# A minibinder interface with a Veillonella DUF2154 protein

The N-terminal methionine of the target, a DUF2154 domain-containing protein from Veillonella, lay among a cluster of side chains from a 67-residue minibinder. Elsewhere in the starting complex, the binder's first strand paired with a target strand, and its helix covered a partly hydrophobic surface.

Target sequence: MKNGVPEYDLEINQGDDFYRTIQFSMGDKPFDITDCTFRFGGRYNLSNKKLDFTGQVEVLDSHTIRLHIPNEVTGKLQANTDYKMPKKAYYDVQMIKDGYERRILQGVVNIYAGNAYKVAIDTK

Starting binder: LSFRMTVTEEDDDDDDEKDTVTFEISKDFLSFRAYDSKGNLLEEVDLRGYPESYDFYKKFFKEYESQ

The two are predicted to dock like this:
């Protein structure tokens, strides 16, 4: 937890669809989130005032959301050529309910290059 | 009772064991805890050090309890 927000790091391969499922509960019961709106996005530099990429938040049922970044978006992300050093970005997920807006999850995004794809394109 | 968020990775392998992390806010809104898929405690934090989070969870869950 940093700044009062839970931390969870993401691993993204360029050009791959990215998914993470979040389930909400209160005790042993599902916690209904259907009256909430969510945002999911990130940036390469914490000082940036604008998002560098946005994801989708899909509501799967009354207590379950799925974070999704389509492969066409992940394919355009920045990545390092050094396989040992993934490009880092920073993301958060925001929950909005009844005029309250709060980050509920945040972390580092480690972005790995799709080098096999680039090699195939360059072959003569 | 406590509020929980469970984050689950999707796996391409046909393996029923999935890596999860569970984040928990205690009912008194004073404690945050994180657990791995085996139930090991990863982190525990006193929410009184984070007044914006404490206020948000307290108000959000107070509204839920009134339903």
């Amino acid at each position: 937890m940093k700044n009062g927000v839970p931390e969870y790091d993401l691993e993204i391969n360029q050009g791959d669809d990215f998914y993470r499922t979040i389930q909400f509960s209160m005790g042993d019961k599902p916690f209904d989130i259907t009256d909430c709106t969510f945002r999911f996005g990130g940036r390469y530099n914490l000082s940036n005032k604008k998002l560098d990429f946005t994801g989708q938040v899909e509501v799967l049922d009354s207590h379950t959301i799925r974070l999704h970044i389509p492969n066409e978006v992940t394919g355009k992300l920045q990545a390092n050529t050094d396989y040992k050093m993934p490009k880092k970005a920073y993301y958060d997920v925001q929950m909005i309910k009844d005029g309250y807006e709060r980050r509920i999850l945040q972390g580092v995004v480690n972005i790995y290059a799709g080098n096999a794809y680039k090699v195939a394109i360059d072959t003569k | 009772l406590s509020f929980r968020m469970t984050v689950t990775e999707e796996d391409d392998d046909d393996d029923d064991e999935k890596d999860t992390v569970t984040f928990e806010i205690s009912k008194d809104f004073l404690s945050f805890r994180a657990y791995d898929s085996k139930g090991n405690l990863l982190e525990e934090v006193d929410l009184r050090g984070y007044p914006e989070s404490y206020d948000f969870y307290k108000k959000f869950f107070k509204e839920y309890e009134s339903q």

All structures and binding changes were computed predictions, not measurements. Each variant was built on the best design so far, the incumbent.

## The paired strand and its flanks

The first variant, p.Arg4Phe/p.Phe23Tyr, was predicted to be a better binder and became the incumbent. Binder Phe4 kept the backbone pairing with target Ser25 and rested against Gly27, to which arginine had hydrogen-bonded. Binder Tyr23 still met target Pro6, Tyr8 and Leu105, adding a hydrogen bond to the Glu7 backbone. Either substitution could have supplied the gain.

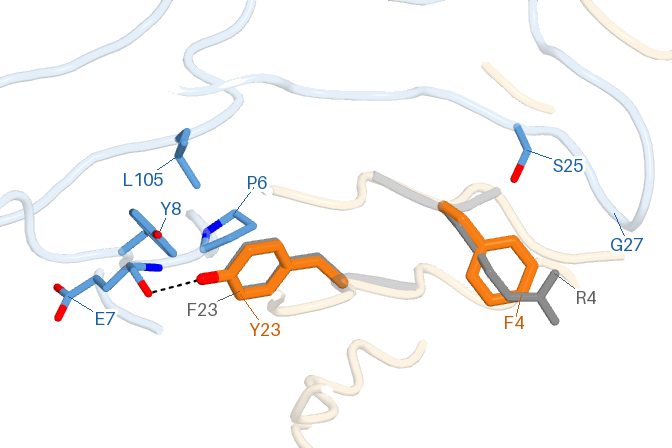
Substitutions p.Arg4Phe/p.Phe23Tyr, old side chains gray and new orange, with target Pro6, Glu7, Tyr8, Ser25, Gly27 and Leu105 in blue. These views use one predicted model apiece and draw its polar contacts as dashes; the description keeps to bonds found in a majority of the models.

Introducing p.Leu1Pro/p.Thr8Ile/p.Ser53Asn lowered predicted affinity. Binder Pro1 stayed against target Met26, Ile8 gained packing with target Thr21 and Gln23, and Asn53 traded packing on target Gly4 for a hydrogen bond to the Asn3 backbone. Binder Glu9 and Glu10 lost their salt bridges to target Arg20 and Arg66.

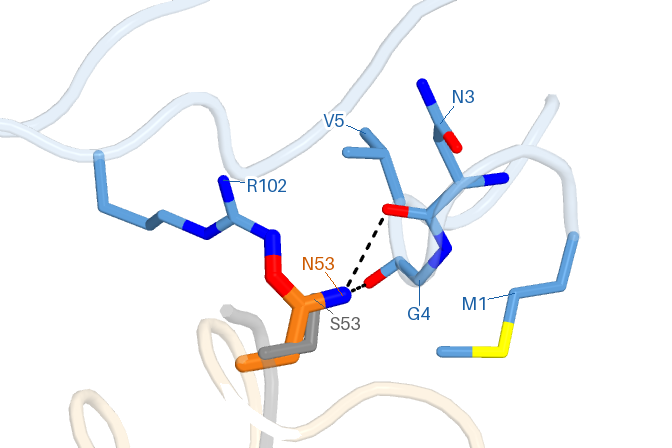
Substitution p.Ser53Asn with target Met1, Asn3, Gly4, Val5 and Arg102.

The pair p.Thr8Ile/p.Ser53Asn was also a computed regression, so the loss did not require proline. Binder Ile8 packed as before, but Asn53 lacked serine's hydrogen bond to target Arg102, and binder Glu10 again left target Tyr19 and Arg66.

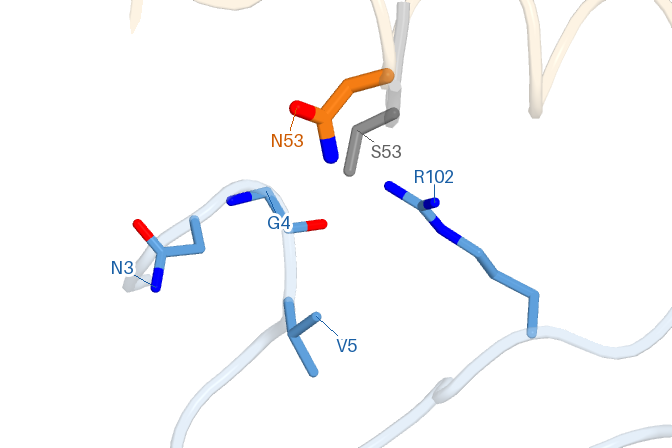
Substitution p.Ser53Asn with target Asn3, Gly4, Val5 and Arg102.

The p.Tyr23Lys/p.Glu52Gln/p.Lys59Leu variant was expected to lose much of its affinity, and it could not be placed reliably on the target. Binder Glu52 and Lys59 had only grazed target Arg102 and Tyr100. Suspicion therefore fell on binder position 23, where a charge replaced a ring seated among target Pro6, Tyr8 and Leu105.

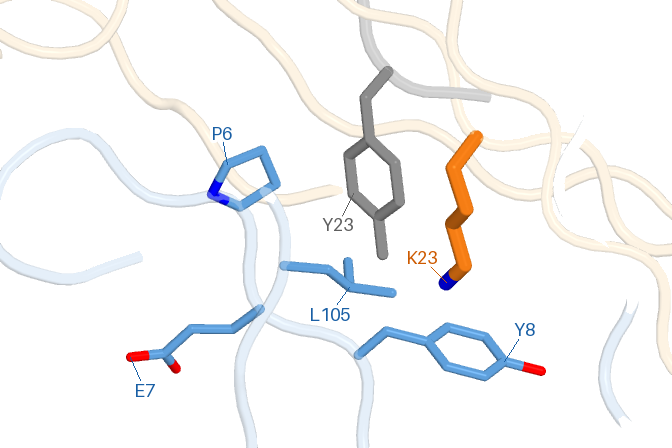
Substitution p.Tyr23Lys with target Pro6, Glu7, Tyr8 and Leu105.

Relative to the incumbent, p.Thr8Ile/p.Glu52Leu was modelled as detrimental to binding. Binder Ile8 again lay across target Thr21 and Gln23, while Leu52 found no lasting partner and Glu10 slipped off target Tyr19. An exposed leucine may have been a cost.

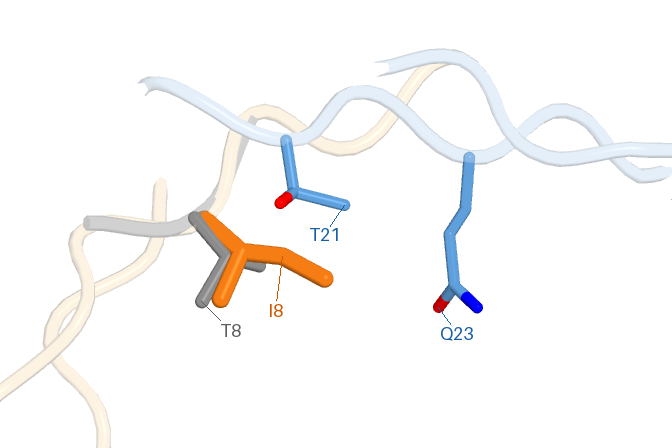
Substitution p.Thr8Ile with target Thr21 and Gln23.

## Around target Met1 and Met26

Under p.Phe32Leu/p.Phe61Met, the predicted interface became weaker. Binder Leu32 reached target Gly4 and Val5 as well as Met1 and Pro6, and binder Met61 remained on target Met26. However, binder Leu47 lost target Met1 and binder Tyr23 lost target Tyr8, suggesting that the new contacts came at their neighbours' expense.

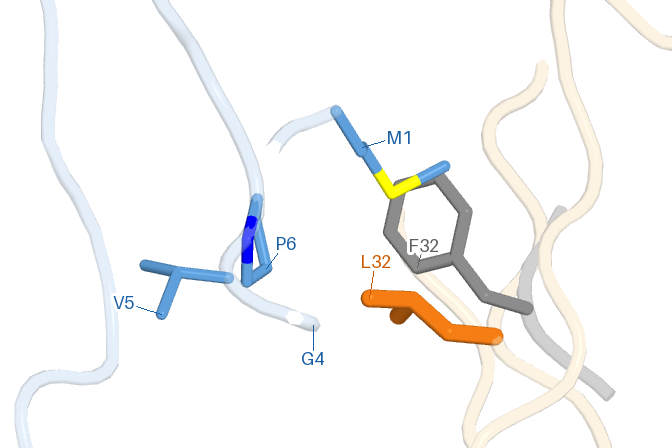
Substitution p.Phe32Leu with target Met1, Gly4, Val5 and Pro6.

Variant p.Glu9Val/p.Tyr64Phe was predicted to be a far worse binder. Binder Val9 touched target Arg20 but could not form glutamate's salt bridge, while binder Phe64 kept target Phe31 and lost Met26. Both substitutions removed a polar group, and their costs could not be separated.

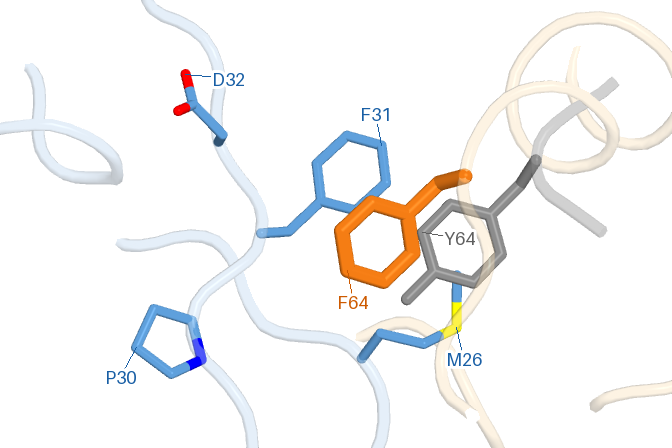
Substitution p.Tyr64Phe with target Met26, Pro30, Phe31 and Asp32.

Introducing p.Leu1Pro/p.Phe61Met left computed affinity about unchanged, and the incumbent was retained. Both new side chains met target Met26, as their predecessors had, suggesting that this flexible methionine accepted differently shaped nonpolar partners.

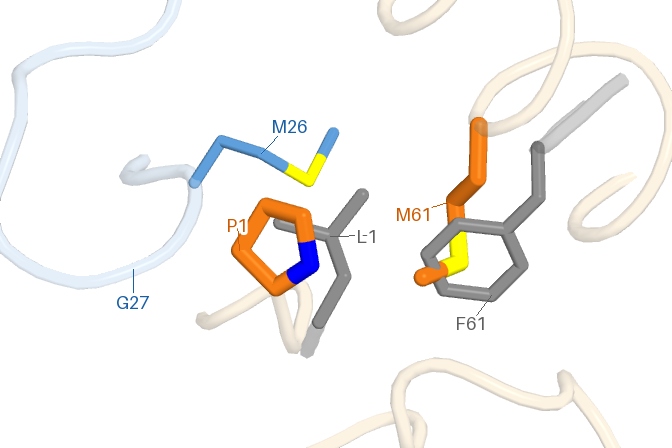
Substitutions p.Leu1Pro/p.Phe61Met with target Met26 and Gly27.

## The binder sheet and the target's N-terminal loop

The pair p.Phe4His/p.Ser53Ala was a predicted step back. Binder His4 preserved the pairing with target Ser25 but not the packing on Gly27. Binder Ala53 still touched target Gly4, but without a hydroxyl it lost the hydrogen bonds to that residue and Arg102. Either loss could have mattered.

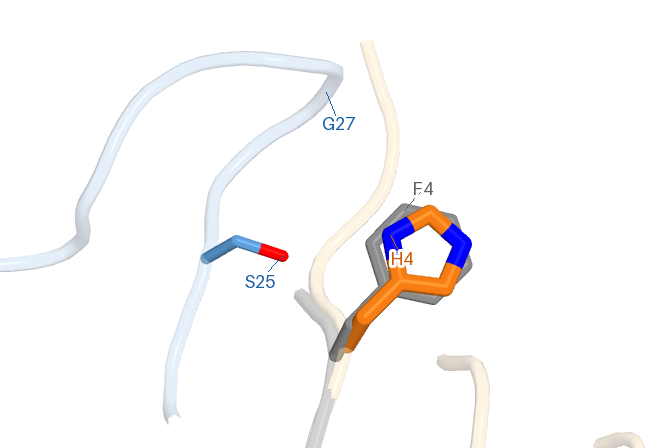
Substitution p.Phe4His with target Ser25 and Gly27.

The p.Val7Leu/p.Leu47Gln variant was expected to lose affinity. Binder Leu7 extended beyond target Tyr8 to Ile22 and Leu105, while binder Tyr23 lost target Tyr8 and Leu105, perhaps crowded out by the larger side chain. The binder's polar Gln47 also gave up leucine's hold on target Met1.

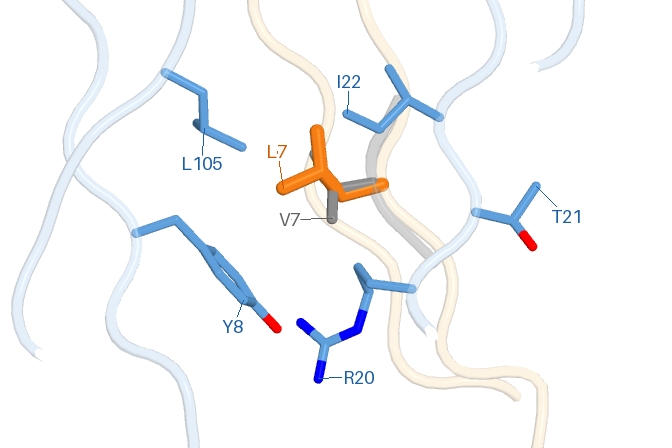
Substitution p.Val7Leu with target Tyr8, Arg20, Thr21, Ile22 and Leu105.

The combination p.Phe3Leu/p.Phe4Tyr/p.Glu43Val was modelled as harmful to binding. Binder Tyr4 behaved like phenylalanine, but the smaller Leu3 no longer reached target Phe24. Target Met1 lost the backbone hydrogen bond and packing supplied by binder Glu43, along with its contact with binder Leu47.

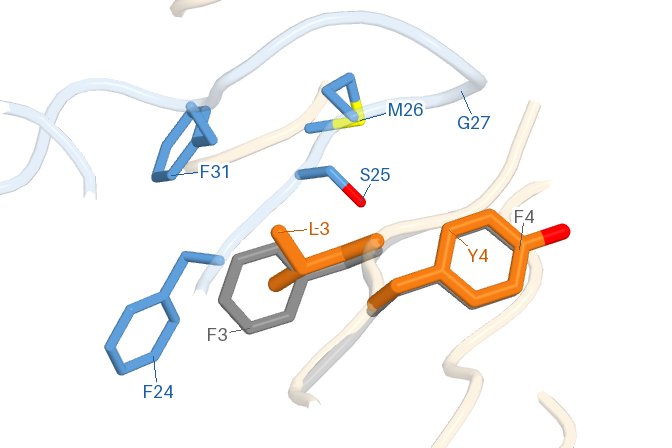
Substitutions p.Phe3Leu/p.Phe4Tyr with target Phe24, Ser25, Met26, Gly27 and Phe31.

Under p.Glu9Leu/p.Phe32Tyr/p.Glu63His, the computed interface became much weaker. Binder Tyr32 retained target Met1 and Pro6, although binder Leu47 lost that methionine, and binder His63 remained peripheral. The salt bridges to target Arg20 and Arg66 both disappeared, a plausible contribution to the decline.

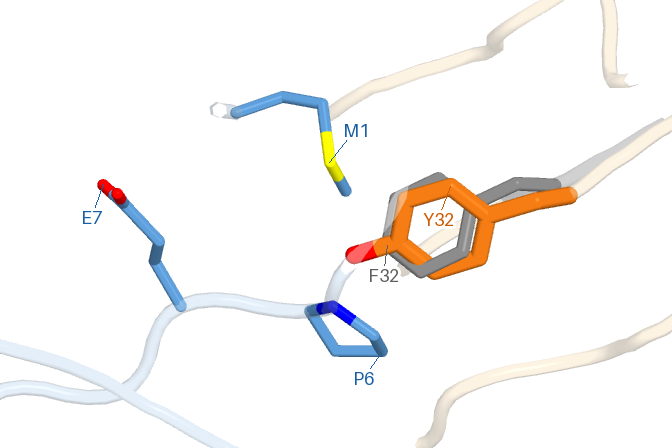
Substitution p.Phe32Tyr with target Met1, Pro6 and Glu7.

## The helix face and the acidic loop

Variant p.Phe3Met/p.Glu52Asn/p.Phe61Asn was predicted to bind far worse. Binder Met3, like leucine before it, failed to reach target Phe24. Binder Asn52 stayed at the fringe of target Arg102, while binder Asn61 set an amide against target Met26, probably a poor match for that nonpolar side chain.

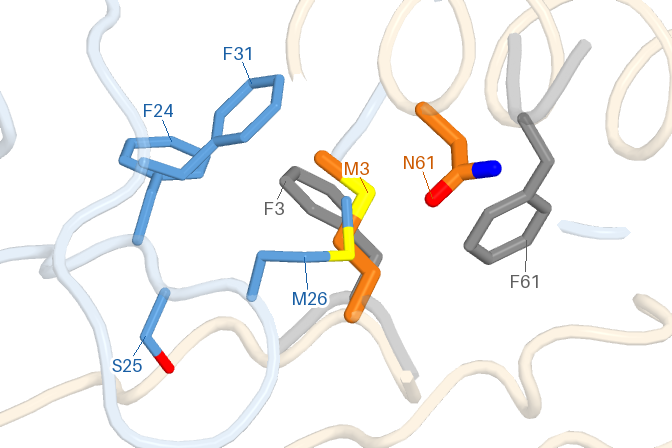
Substitutions p.Phe3Met/p.Phe61Asn with target Phe24, Ser25, Met26 and Phe31.

Introducing p.Glu9Gly/p.Glu10Asp reduced modelled affinity. Binder Gly9 scarcely met target Arg20 and may have loosened the strand. The binder's shorter Asp10 kept target Tyr19 but lost the hydrogen bond to Thr21 and the salt bridge to Arg66, despite conserving the charge.

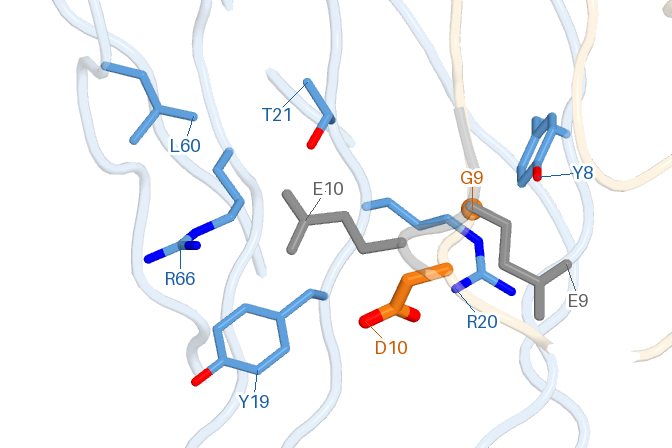
Substitutions p.Glu9Gly/p.Glu10Asp with target Tyr8, Tyr19, Arg20, Thr21, Leu60 and Arg66.

The combination p.Thr8Ile/p.Glu52Leu/p.Phe60Leu was a predicted improvement and became the incumbent. Binder Leu60 kept target Phe31 and exchanged Met26 and Met95 for Lys97. Binder Leu52 now lay against target Arg102, binder Phe56 gained target Glu101 and Ile104, and binder Ile8 covered target Thr21 and Gln23. The salt bridges to target Arg20 and Arg66 were lost. Because p.Thr8Ile/p.Glu52Leu alone had fared worse, p.Phe60Leu made the difference in this background, perhaps because a smaller side chain let the helix settle more closely.

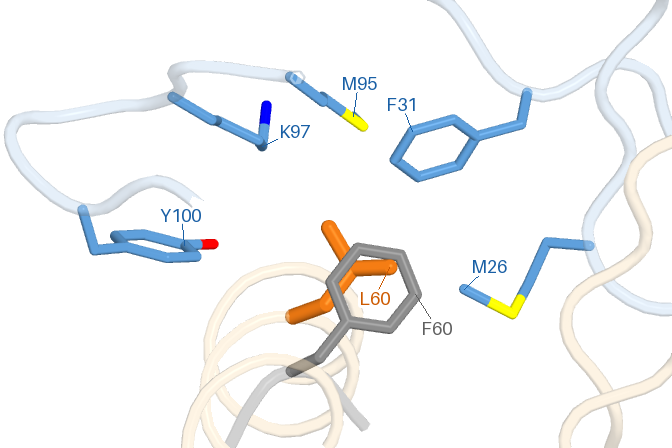
Substitution p.Phe60Leu with target Met26, Phe31, Met95, Lys97 and Tyr100.

The p.Glu10Asp/p.Ser53Asn variant was expected to lose affinity relative to this new incumbent. Binder Asp10 shed already marginal contacts, whereas Asn53 kept serine's interactions and added a hydrogen bond to the target Asn3 backbone. Binder Phe56 lost target Glu101, but the contacts did not clearly explain the result.

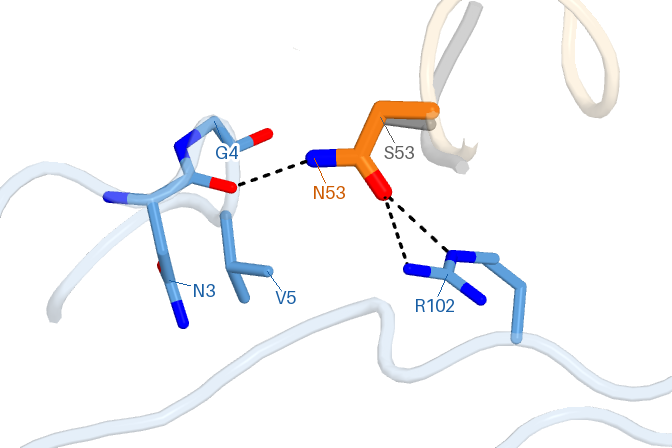
Substitution p.Ser53Asn with target Asn3, Gly4, Val5 and Arg102.

## The interface as a whole

The best design carried p.Arg4Phe/p.Thr8Ile/p.Phe23Tyr/p.Glu52Leu/p.Phe60Leu and was predicted to bind far better than the start, with a confidently modelled interface.

Final binder: LSFFMTVIEEDDDDDDEKDTVTYEISKDFLSFRAYDSKGNLLEEVDLRGYPLSYDFYKKLFKEYESQ

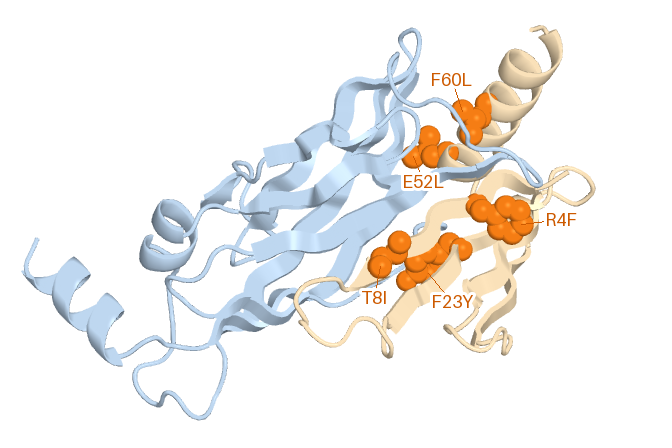
The final complex, with the target pale blue, the binder pale orange and side chains differing from the start as orange spheres.

The predictions favored a binder strand whose positions 2, 4, 6 and 8 paired with the backbone of target Gly27, Ser25, Gln23 and Thr21. Aromatic binder residues supported it: Phe3 against target Phe24, Phe4 over target Gly27, and Tyr23 on target Pro6 and Leu105 with a hydrogen bond to Glu7. Binder Phe32, Glu43, Val45 and Leu47 surrounded target Met1. On the helix, the favored arrangement was a small hydroxyl at 53 bridging target Gly4 and Arg102, a broadly packed ring at 56, leucine at 60 alongside Ile8 and Leu52, a nonpolar residue at 61, and tyrosine at 64.

Because substitutions came in groups, the cautions remained inferences. The predictions argued against a charge at binder position 23, loss of the ring at 3, polar residues at 47 or 61, extra bulk at 7, and replacement of Ser53. Every variant replacing binder Glu9 also fared worse, although the best design kept it against target Arg20 without a salt bridge. Added contacts alone were a poor guide, and the fit of neighbouring side chains appeared to matter as much.